The target was a uracil-DNA glycosylase-like domain-containing protein from Nitrobacteraceae.

Target sequence: MTDVLSDLLQHSLRIVLCGTAAGTTSAAERAYYAHRQNKFWKILHETGLTPELLRPNQYRNLLQYRIGLTDLVKAGVGMDRATLPKLTAVDRARLSNAIATFRPRFLAFTSKTAGEKFFDSKRDYGEQLEPIGDTRVWILPSTSGAANGSWRPEIWHRFADEVRAANARESH

Starting minibinder sequence: MLTPEERERIREALKRLMDENLSRAERRAILREAFEIAGLGKQFDDLDDETAAEALSMLTGDDFF

Modelled complex:
Amino acid sequence: MTDVLSDLLQHSLRIVLCGTAAGTTSAAERAYYAHRQNKFWKILHETGLTPELLRPNQYRNLLQYRIGLTDLVKAGVGMDRATLPKLTAVDRARLSNAIATFRPRFLAFTSKTAGEKFFDSKRDYGEQLEPIGDTRVWILPSTSGAANGSWRPEIWHRFADEVRAANARESH
Amino acid sequence: MLTPEERERIREALKRLMDENLSRAERRAILREAFEIAGLGKQFDDLDDETAAEALSMLTGDDFF
Repeated sequence: MTDVLSDLLQHSLRIVLCGTAAGTTSAAERAYYAHRQNKFWKILHETGLTPELLRPNQYRNLLQYRIGLTDLVKAGVGMDRATLPKLTAVDRARLSNAIATFRPRFLAFTSKTAGEKFFDSKRDYGEQLEPIGDTRVWILPSTSGAANGSWRPEIWHRFADEVRAANARESH
Repeated sequence: MLTPEERERIREALKRLMDENLSRAERRAILREAFEIAGLGKQFDDLDDETAAEALSMLTGDDFF
């Protein structure tokens, strides 16, 4: 079974952003966060993590800004009632192995759901106490249009500020 | 598994949640209705708004992600 969306990963990344799984629009367009109601591309630009507003079909350009993309679940769109609450050990290990291989400065889950599935526990937004190796881990508010009532852009801004602060320290 | 009717009713609830003018109380009412349709009403009270909306999207396979 092939991945719905291939990982966008390489060495020397500042950030890897990780969602739960591709949705139907993103799968159909073969582009991350492709639904027009998704705030992902807008918040990346508003926080200054990207210097321009990228369209979903330009997602490969994120590598120029040292930003990568993945998801917890790569094969399939949606989940049935029986599998919805739990990430498999294989899926969790796959992400952990990718982070151990590419060693980005930050891993950020793009929703509370993604973070809670990875950690298998209730979590709050923000930086998590448990890094993966030297990779710092954050949980960010969902950019989904369905989560508009929960949207907290100030947490994305705090994340971006911390990424920039860490990058400045690396240069010294 | 959701029936086709259940899936469509839940998809309509997800579309209603896109309205940025809804109050939190209105959003939670829509979310609860959708969870009841899915037969998951007991699980709803333990979820916050974000995780509830994402659970429904995952159940239908429909994305607003």

All structures and binding effects described here were computed, and would need confirmation by experiment.

The first variant, Met1→Arg + Ala55→Lys, was predicted to bind about as well as the starting design. Binder residue 1 only grazed target Arg81 in either form. In helix 4, Lys55 packed against target Leu84 but brought its positive charge near target Lys117, so added packing may have been offset by repulsion. The starting design remained the current lead.

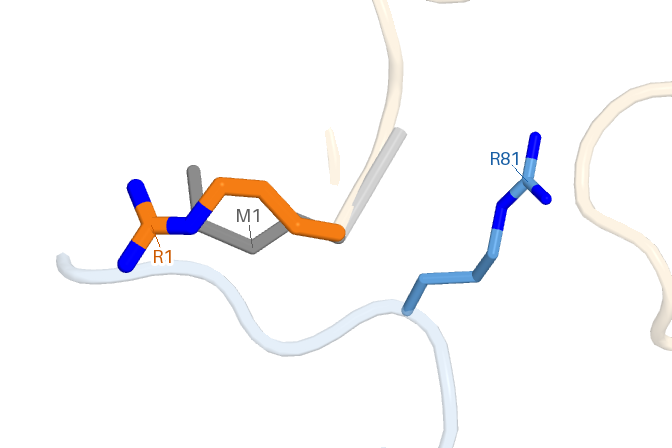
Met1→Arg beside target Arg81, with the old side chain in gray, the new one in orange and the target in blue. Here and below, any dashes link polar atoms that lie close in one sampled model; the discussion ignores those that don't recur across predictions.

A single change was made in helix 4, Glu50→Met, and the predicted outcome was a decline in binding. The glutamate had hydrogen-bonded to target Tyr125 and to the backbone of target Lys112 and Ser142. The variant could not be placed reliably on the target, plausibly because methionine cannot replace a carboxylate as an acceptor of those bonds.

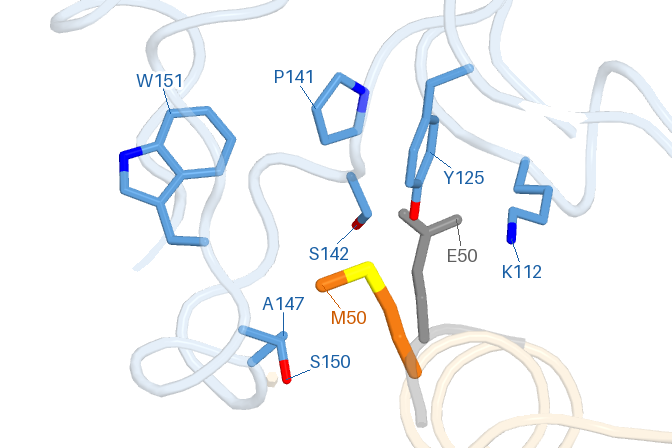
Glu50→Met among target Lys112, Tyr125, Ser142 and Ser150.

Leu2→Met + Met58→Glu had essentially no effect on computed binding. Binder residue 2 loosened its contact with target Arg81. Position 58, in helix 4, gave up packing and a backbone hydrogen bond with target Met79 but formed a salt bridge with target Lys117, perhaps an even exchange. Neither substitution was kept.

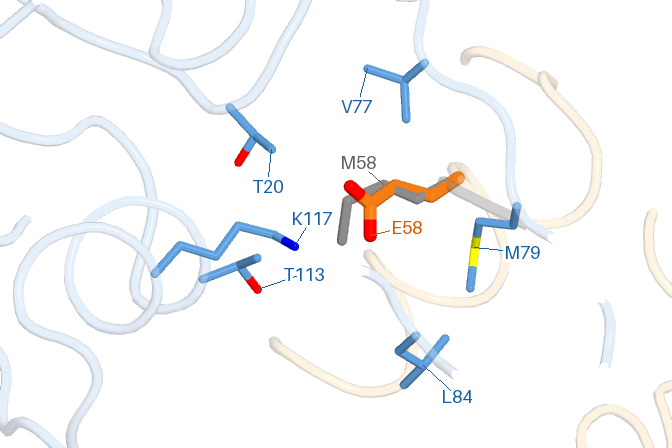
Met58→Glu with target Met79, Leu84 and Lys117.

Modeling suggested that, upon Ala53→Lys, the binder lost affinity. This helix 4 alanine had rested against target Ala146. No dependable pose emerged for the variant, but a long, charged side chain probably suited poorly a site that had held only a methyl group.

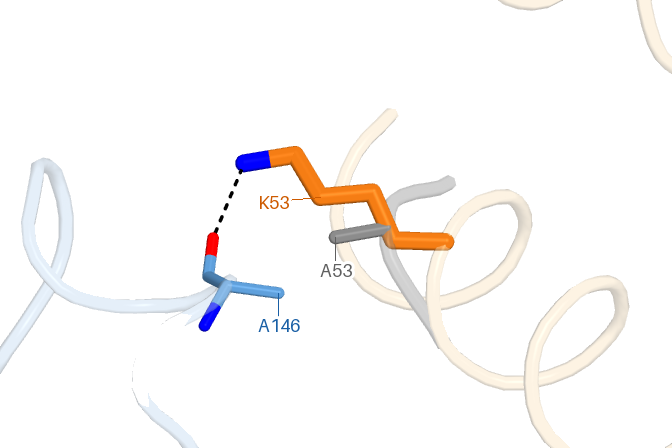
Ala53→Lys beside target Ala146.

With Leu2→Gln + Thr51→His + Phe64→Ile introduced, predicted affinity fell. Binder Leu2 had contacted target Arg81, Thr51 had lain against target Lys112, and Phe64, in the C-terminal tail, had packed against target His35 and Ala146. The new complex was too uncertain to interpret, and no single substitution could be blamed.

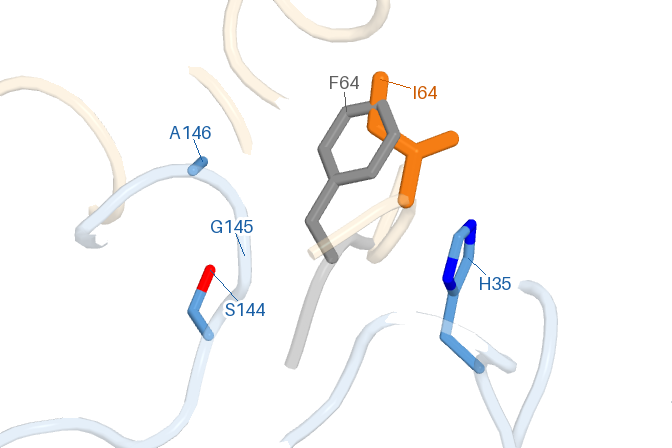
Phe64→Ile with target His35, Ser144, Gly145 and Ala146.

Met1→Arg, taken alone, seemed not to matter for modeled binding. The arginine formed a salt bridge with target Asp80, and binder Gly61 gained a backbone hydrogen bond with target Thr24. An ion pair at a chain end may contribute little, since water competes for both charges. The current lead was unchanged.

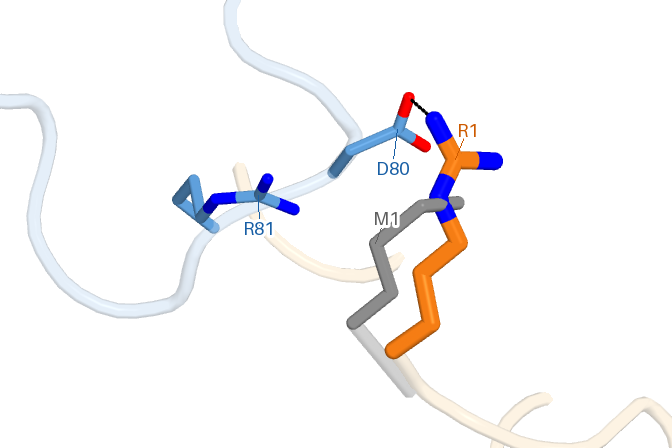
Met1→Arg near target Asp80 and Arg81.

By prediction, Arg24→Glu + Thr51→Gln + Met58→Glu made binding no different overall. Binder position 24, in helix 2, had no lasting target contact in either form. Gln51 added a hydrogen bond to target Glu116, and Glu58 again paired with target Lys117. Hydrogen bonds to target Met79, Arg81 and Gly145 were lost, possibly canceling these gains, and the variant was set aside.

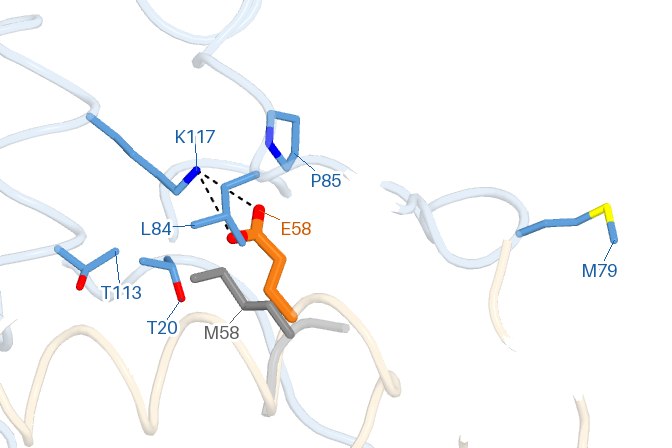
Met58→Glu with target Met79, Pro85 and Lys117.

The binder next received Leu14→Val + Asp48→Tyr + Asp62→Leu, and the outcome was a steep decline in predicted binding. Leu14 and Asp62 had only brushed the target, whereas the loop residue Asp48 had formed a salt bridge with target Lys112. Losing that charge pair was a plausible cause, but the substitutions were not separated and the variant had no reliable pose.

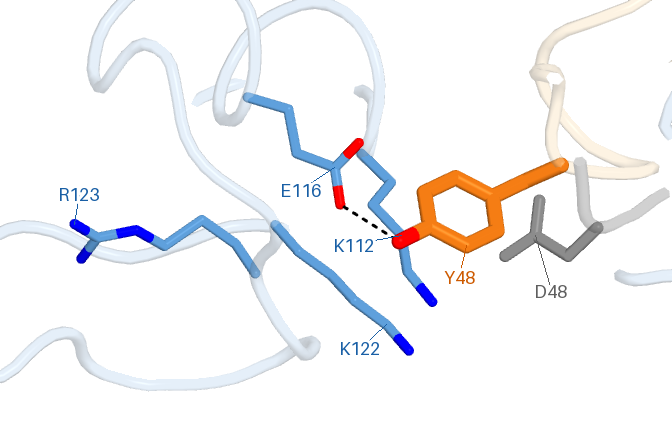
Asp48→Tyr among target Lys112, Glu116, Lys122 and Arg123.

Leu2→Arg + Glu6→Leu + Asp49→Asn left expected binding about the same and was not retained. Binder positions 2 and 6 lost touch with target Arg81, and binder Ala38 and Leu59 also gave up interactions with it. Binder residue 49 still only skimmed target Ser150. The contacts around Arg81 thus appeared fairly dispensable.

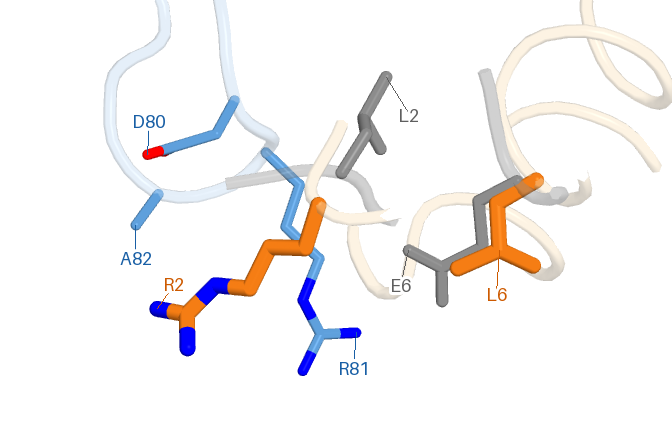
Leu2→Arg + Glu6→Leu near target Asp80, Arg81 and Ala82.

Modeling indicated that, upon Glu12→Ala + Met58→Leu + Phe65→His, the binder gained affinity. Position 12, in helix 1, made no steady target contact. Leu58 preserved the interactions with target Met79 and packed against target Thr20 and Leu84 instead of Lys117.

At the binder's C terminus, Phe65 had lain against target Ser144. His65 settled instead among target Ala21, Ala22, Tyr32 and Tyr33 and hydrogen-bonded to target Asp71, while its backbone bonded to target Gly23 and Ser26. An imidazole offers both a flat packing surface and polar nitrogens, which may suit this mixed site, although its contribution was not isolated. This variant became the current lead.

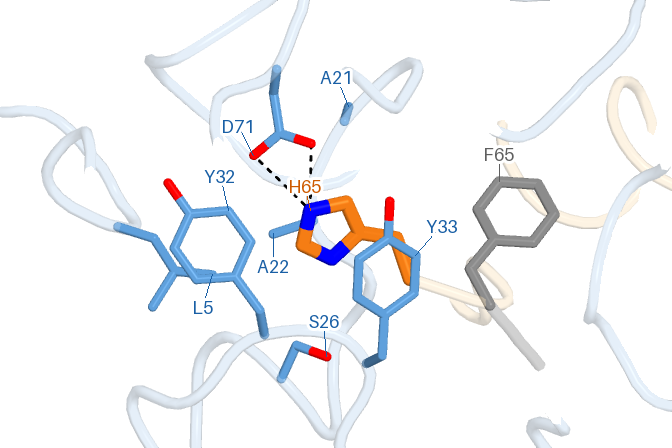
Phe65→His among target Ala21, Ala22, Tyr32, Tyr33 and Asp71.

With Met18→Glu + Ala55→Ile added, computed affinity held steady. In helix 1, Glu18 lost contact with target His35 but kept the packing against target Gln37 and Gly145 and a backbone hydrogen bond to target Asn148. Ile55 met target Leu84 just as alanine had, so its extra bulk found no new partner. The pair was not adopted.

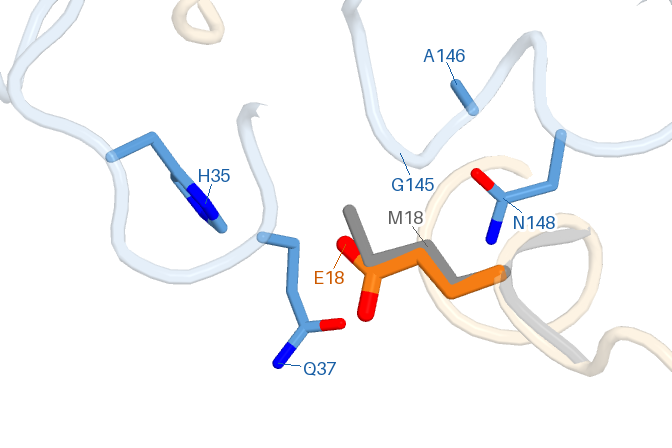
Met18→Glu with target His35, Gln37, Gly145 and Asn148.

Met18→Glu + Leu47→Tyr seemed to help predicted binding. Glu18 behaved as before, while Tyr47, in the loop before helix 4, came lightly against target Leu84, where leucine had made no stable contact. Comparison with the preceding variant pointed toward the tyrosine, but it was not tested alone, and so faint a contact hardly explained the gain. Both substitutions entered the current lead.

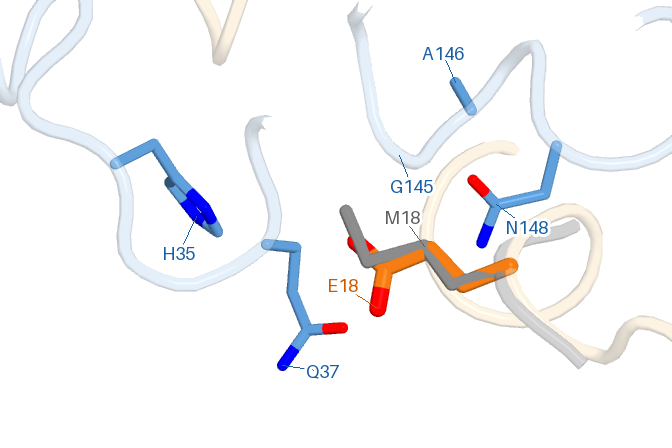
Met18→Glu beside target His35, Gln37, Gly145 and Asn148.

On the next prediction, Leu40→Glu + Asp46→Trp + Leu58→Phe made binding much weaker. In helix 3, residue 40 shifted from target Arg81 to Thr83, and Trp46 kept its backbone hydrogen bond to target Lys122. Phe58 still touched target Thr20 and Leu84 but lost the bond to target Met79, and binder Leu59 slipped off Leu84. The packing along this target loop appeared to have been disturbed.

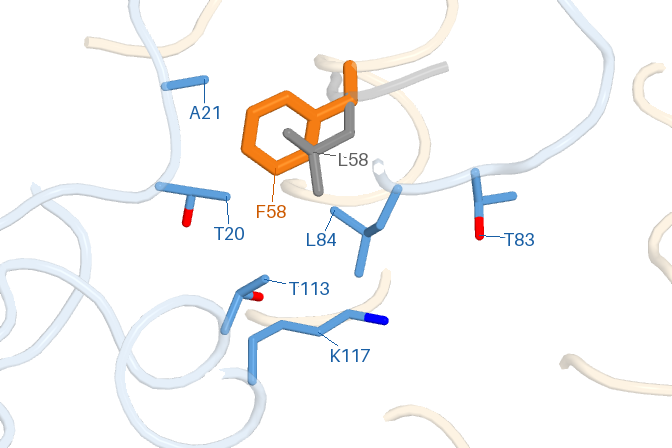
Leu58→Phe with target Thr20, Thr83 and Leu84.

One change was then made alone, Leu58→Phe, and the outcome was a decline in modeled binding. The ring packed against target Val77 and Leu84, abandoning target Thr20 and Met79, which suggested that it was too bulky to sit as leucine did. The loss was smaller than in the triple variant, implying an additional cost from one or both helix 3 substitutions.

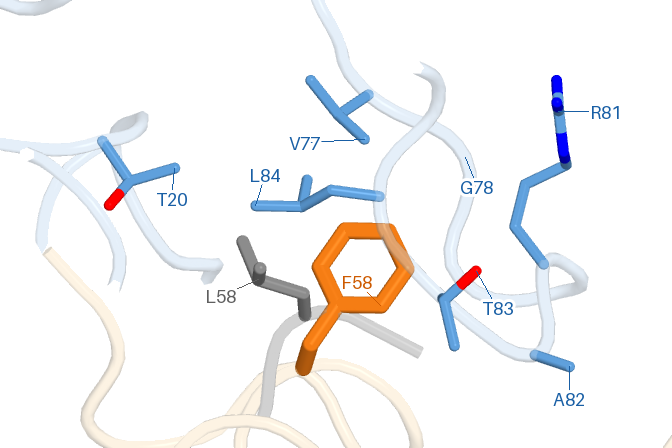
Leu58→Phe among target Thr20, Val77 and Leu84.

Leu58→Val weakened predicted binding. Valine retained only the contact with target Leu84, binder Leu59 lost its own contact there, and the binder's tail rearranged its hydrogen bonds. The missing bond to target Met79 was unlikely to be the whole reason, since Glu58 had lacked it without a net penalty. More probably, the short, β-branched side chain lacked the reach of leucine, methionine or glutamate. Leu58 stayed.

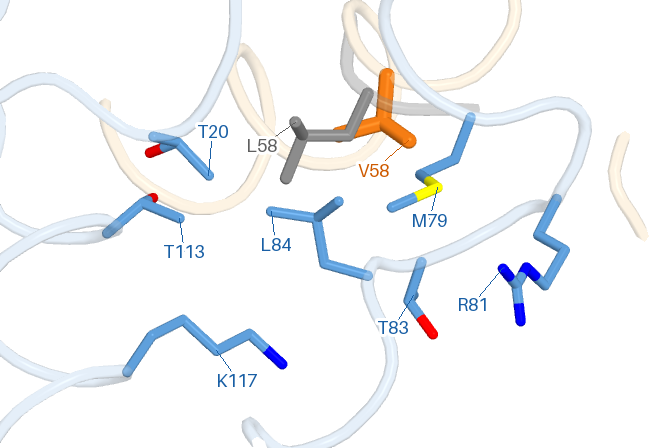
Leu58→Val with target Thr20, Met79 and Leu84.

Modeling suggested that, upon Glu6→Thr + Glu50→Asp + Asp63→His, the binder lost a great deal of affinity. Residue 6 gave up only a marginal contact with target Arg81, and residue 63 exchanged packing against target His35 for a backbone hydrogen bond to target Ser144. Asp50 still bonded to target Tyr125 but no longer to the backbone of target Lys112 and Ser142. Because aspartate has glutamate's charge but one methylene fewer, reach seemed important here, though the other substitutions may have shared in the loss.

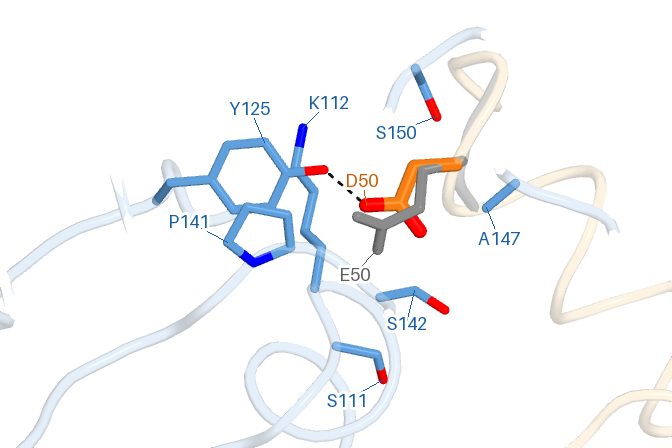
Glu50→Asp among target Lys112, Tyr125, Pro141 and Ser142.

With Asp62→Ala introduced, the binder's predicted affinity rose. This tail position barely met target Gly23 and Thr24 before or after. Its neighbor Asp63, however, gained hydrogen bonds to the backbone of target Thr24 and Thr25 and to the Thr25 side chain. Removing one of two adjacent negative charges may have let the other settle against the start of a target helix, where free backbone amides suit a carboxylate. The substitution was kept.

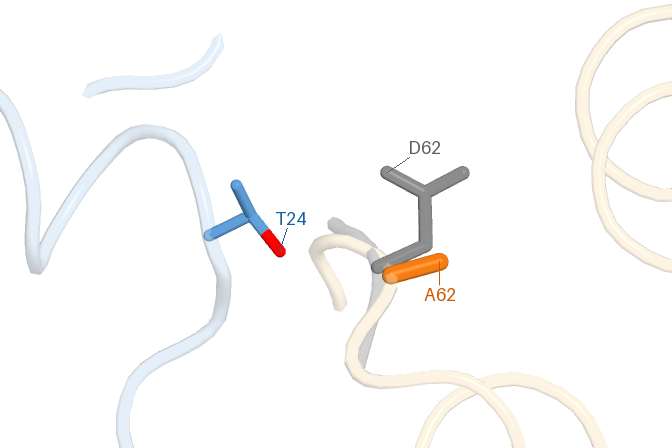
Asp62→Ala beside target Thr24.

This last variant was the best overall and was predicted to bind far better than the starting design, with a confidently modeled interface. It carried Glu12→Ala + Met18→Glu + Leu47→Tyr + Met58→Leu + Asp62→Ala + Phe65→His.

Final sequence: MLTPEERERIRAALKRLEDENLSRAERRAILREAFEIAGLGKQFDDYDDETAAEALSLLTGADFH

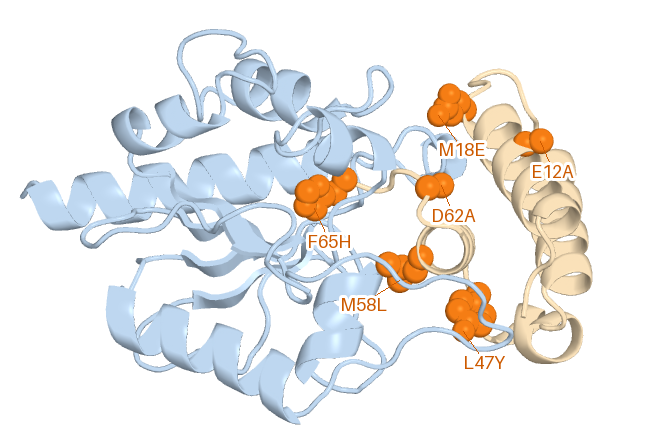
The final complex, with the target in pale blue, the binder in pale orange and side chains that differ from the start as orange spheres.

The predictions favored an interface carried by the binder's helix 4 and C-terminal tail. In and near the helix, they favored a full-length glutamate at 50 for target Tyr125 and the nearby backbone, a small residue at 53 against target Ala146, and leucine at 58 beside target Thr20. An acid at 48 paired with target Lys112, and Glu54, never varied, bonded to target Thr20 and Ser111. In the tail, the preferred combination was alanine at 62, aspartate at 63 for target Thr24 and Thr25, phenylalanine at 64 and histidine at 65 for target Asp71, although only position 62 was tested alone.

The predictions argued against methionine at 50, lysine at 53, and phenylalanine or valine at 58, and less directly against shortening Glu50 or removing the charge at 48. New salt bridges from binder positions 1 and 58 brought no net predicted benefit.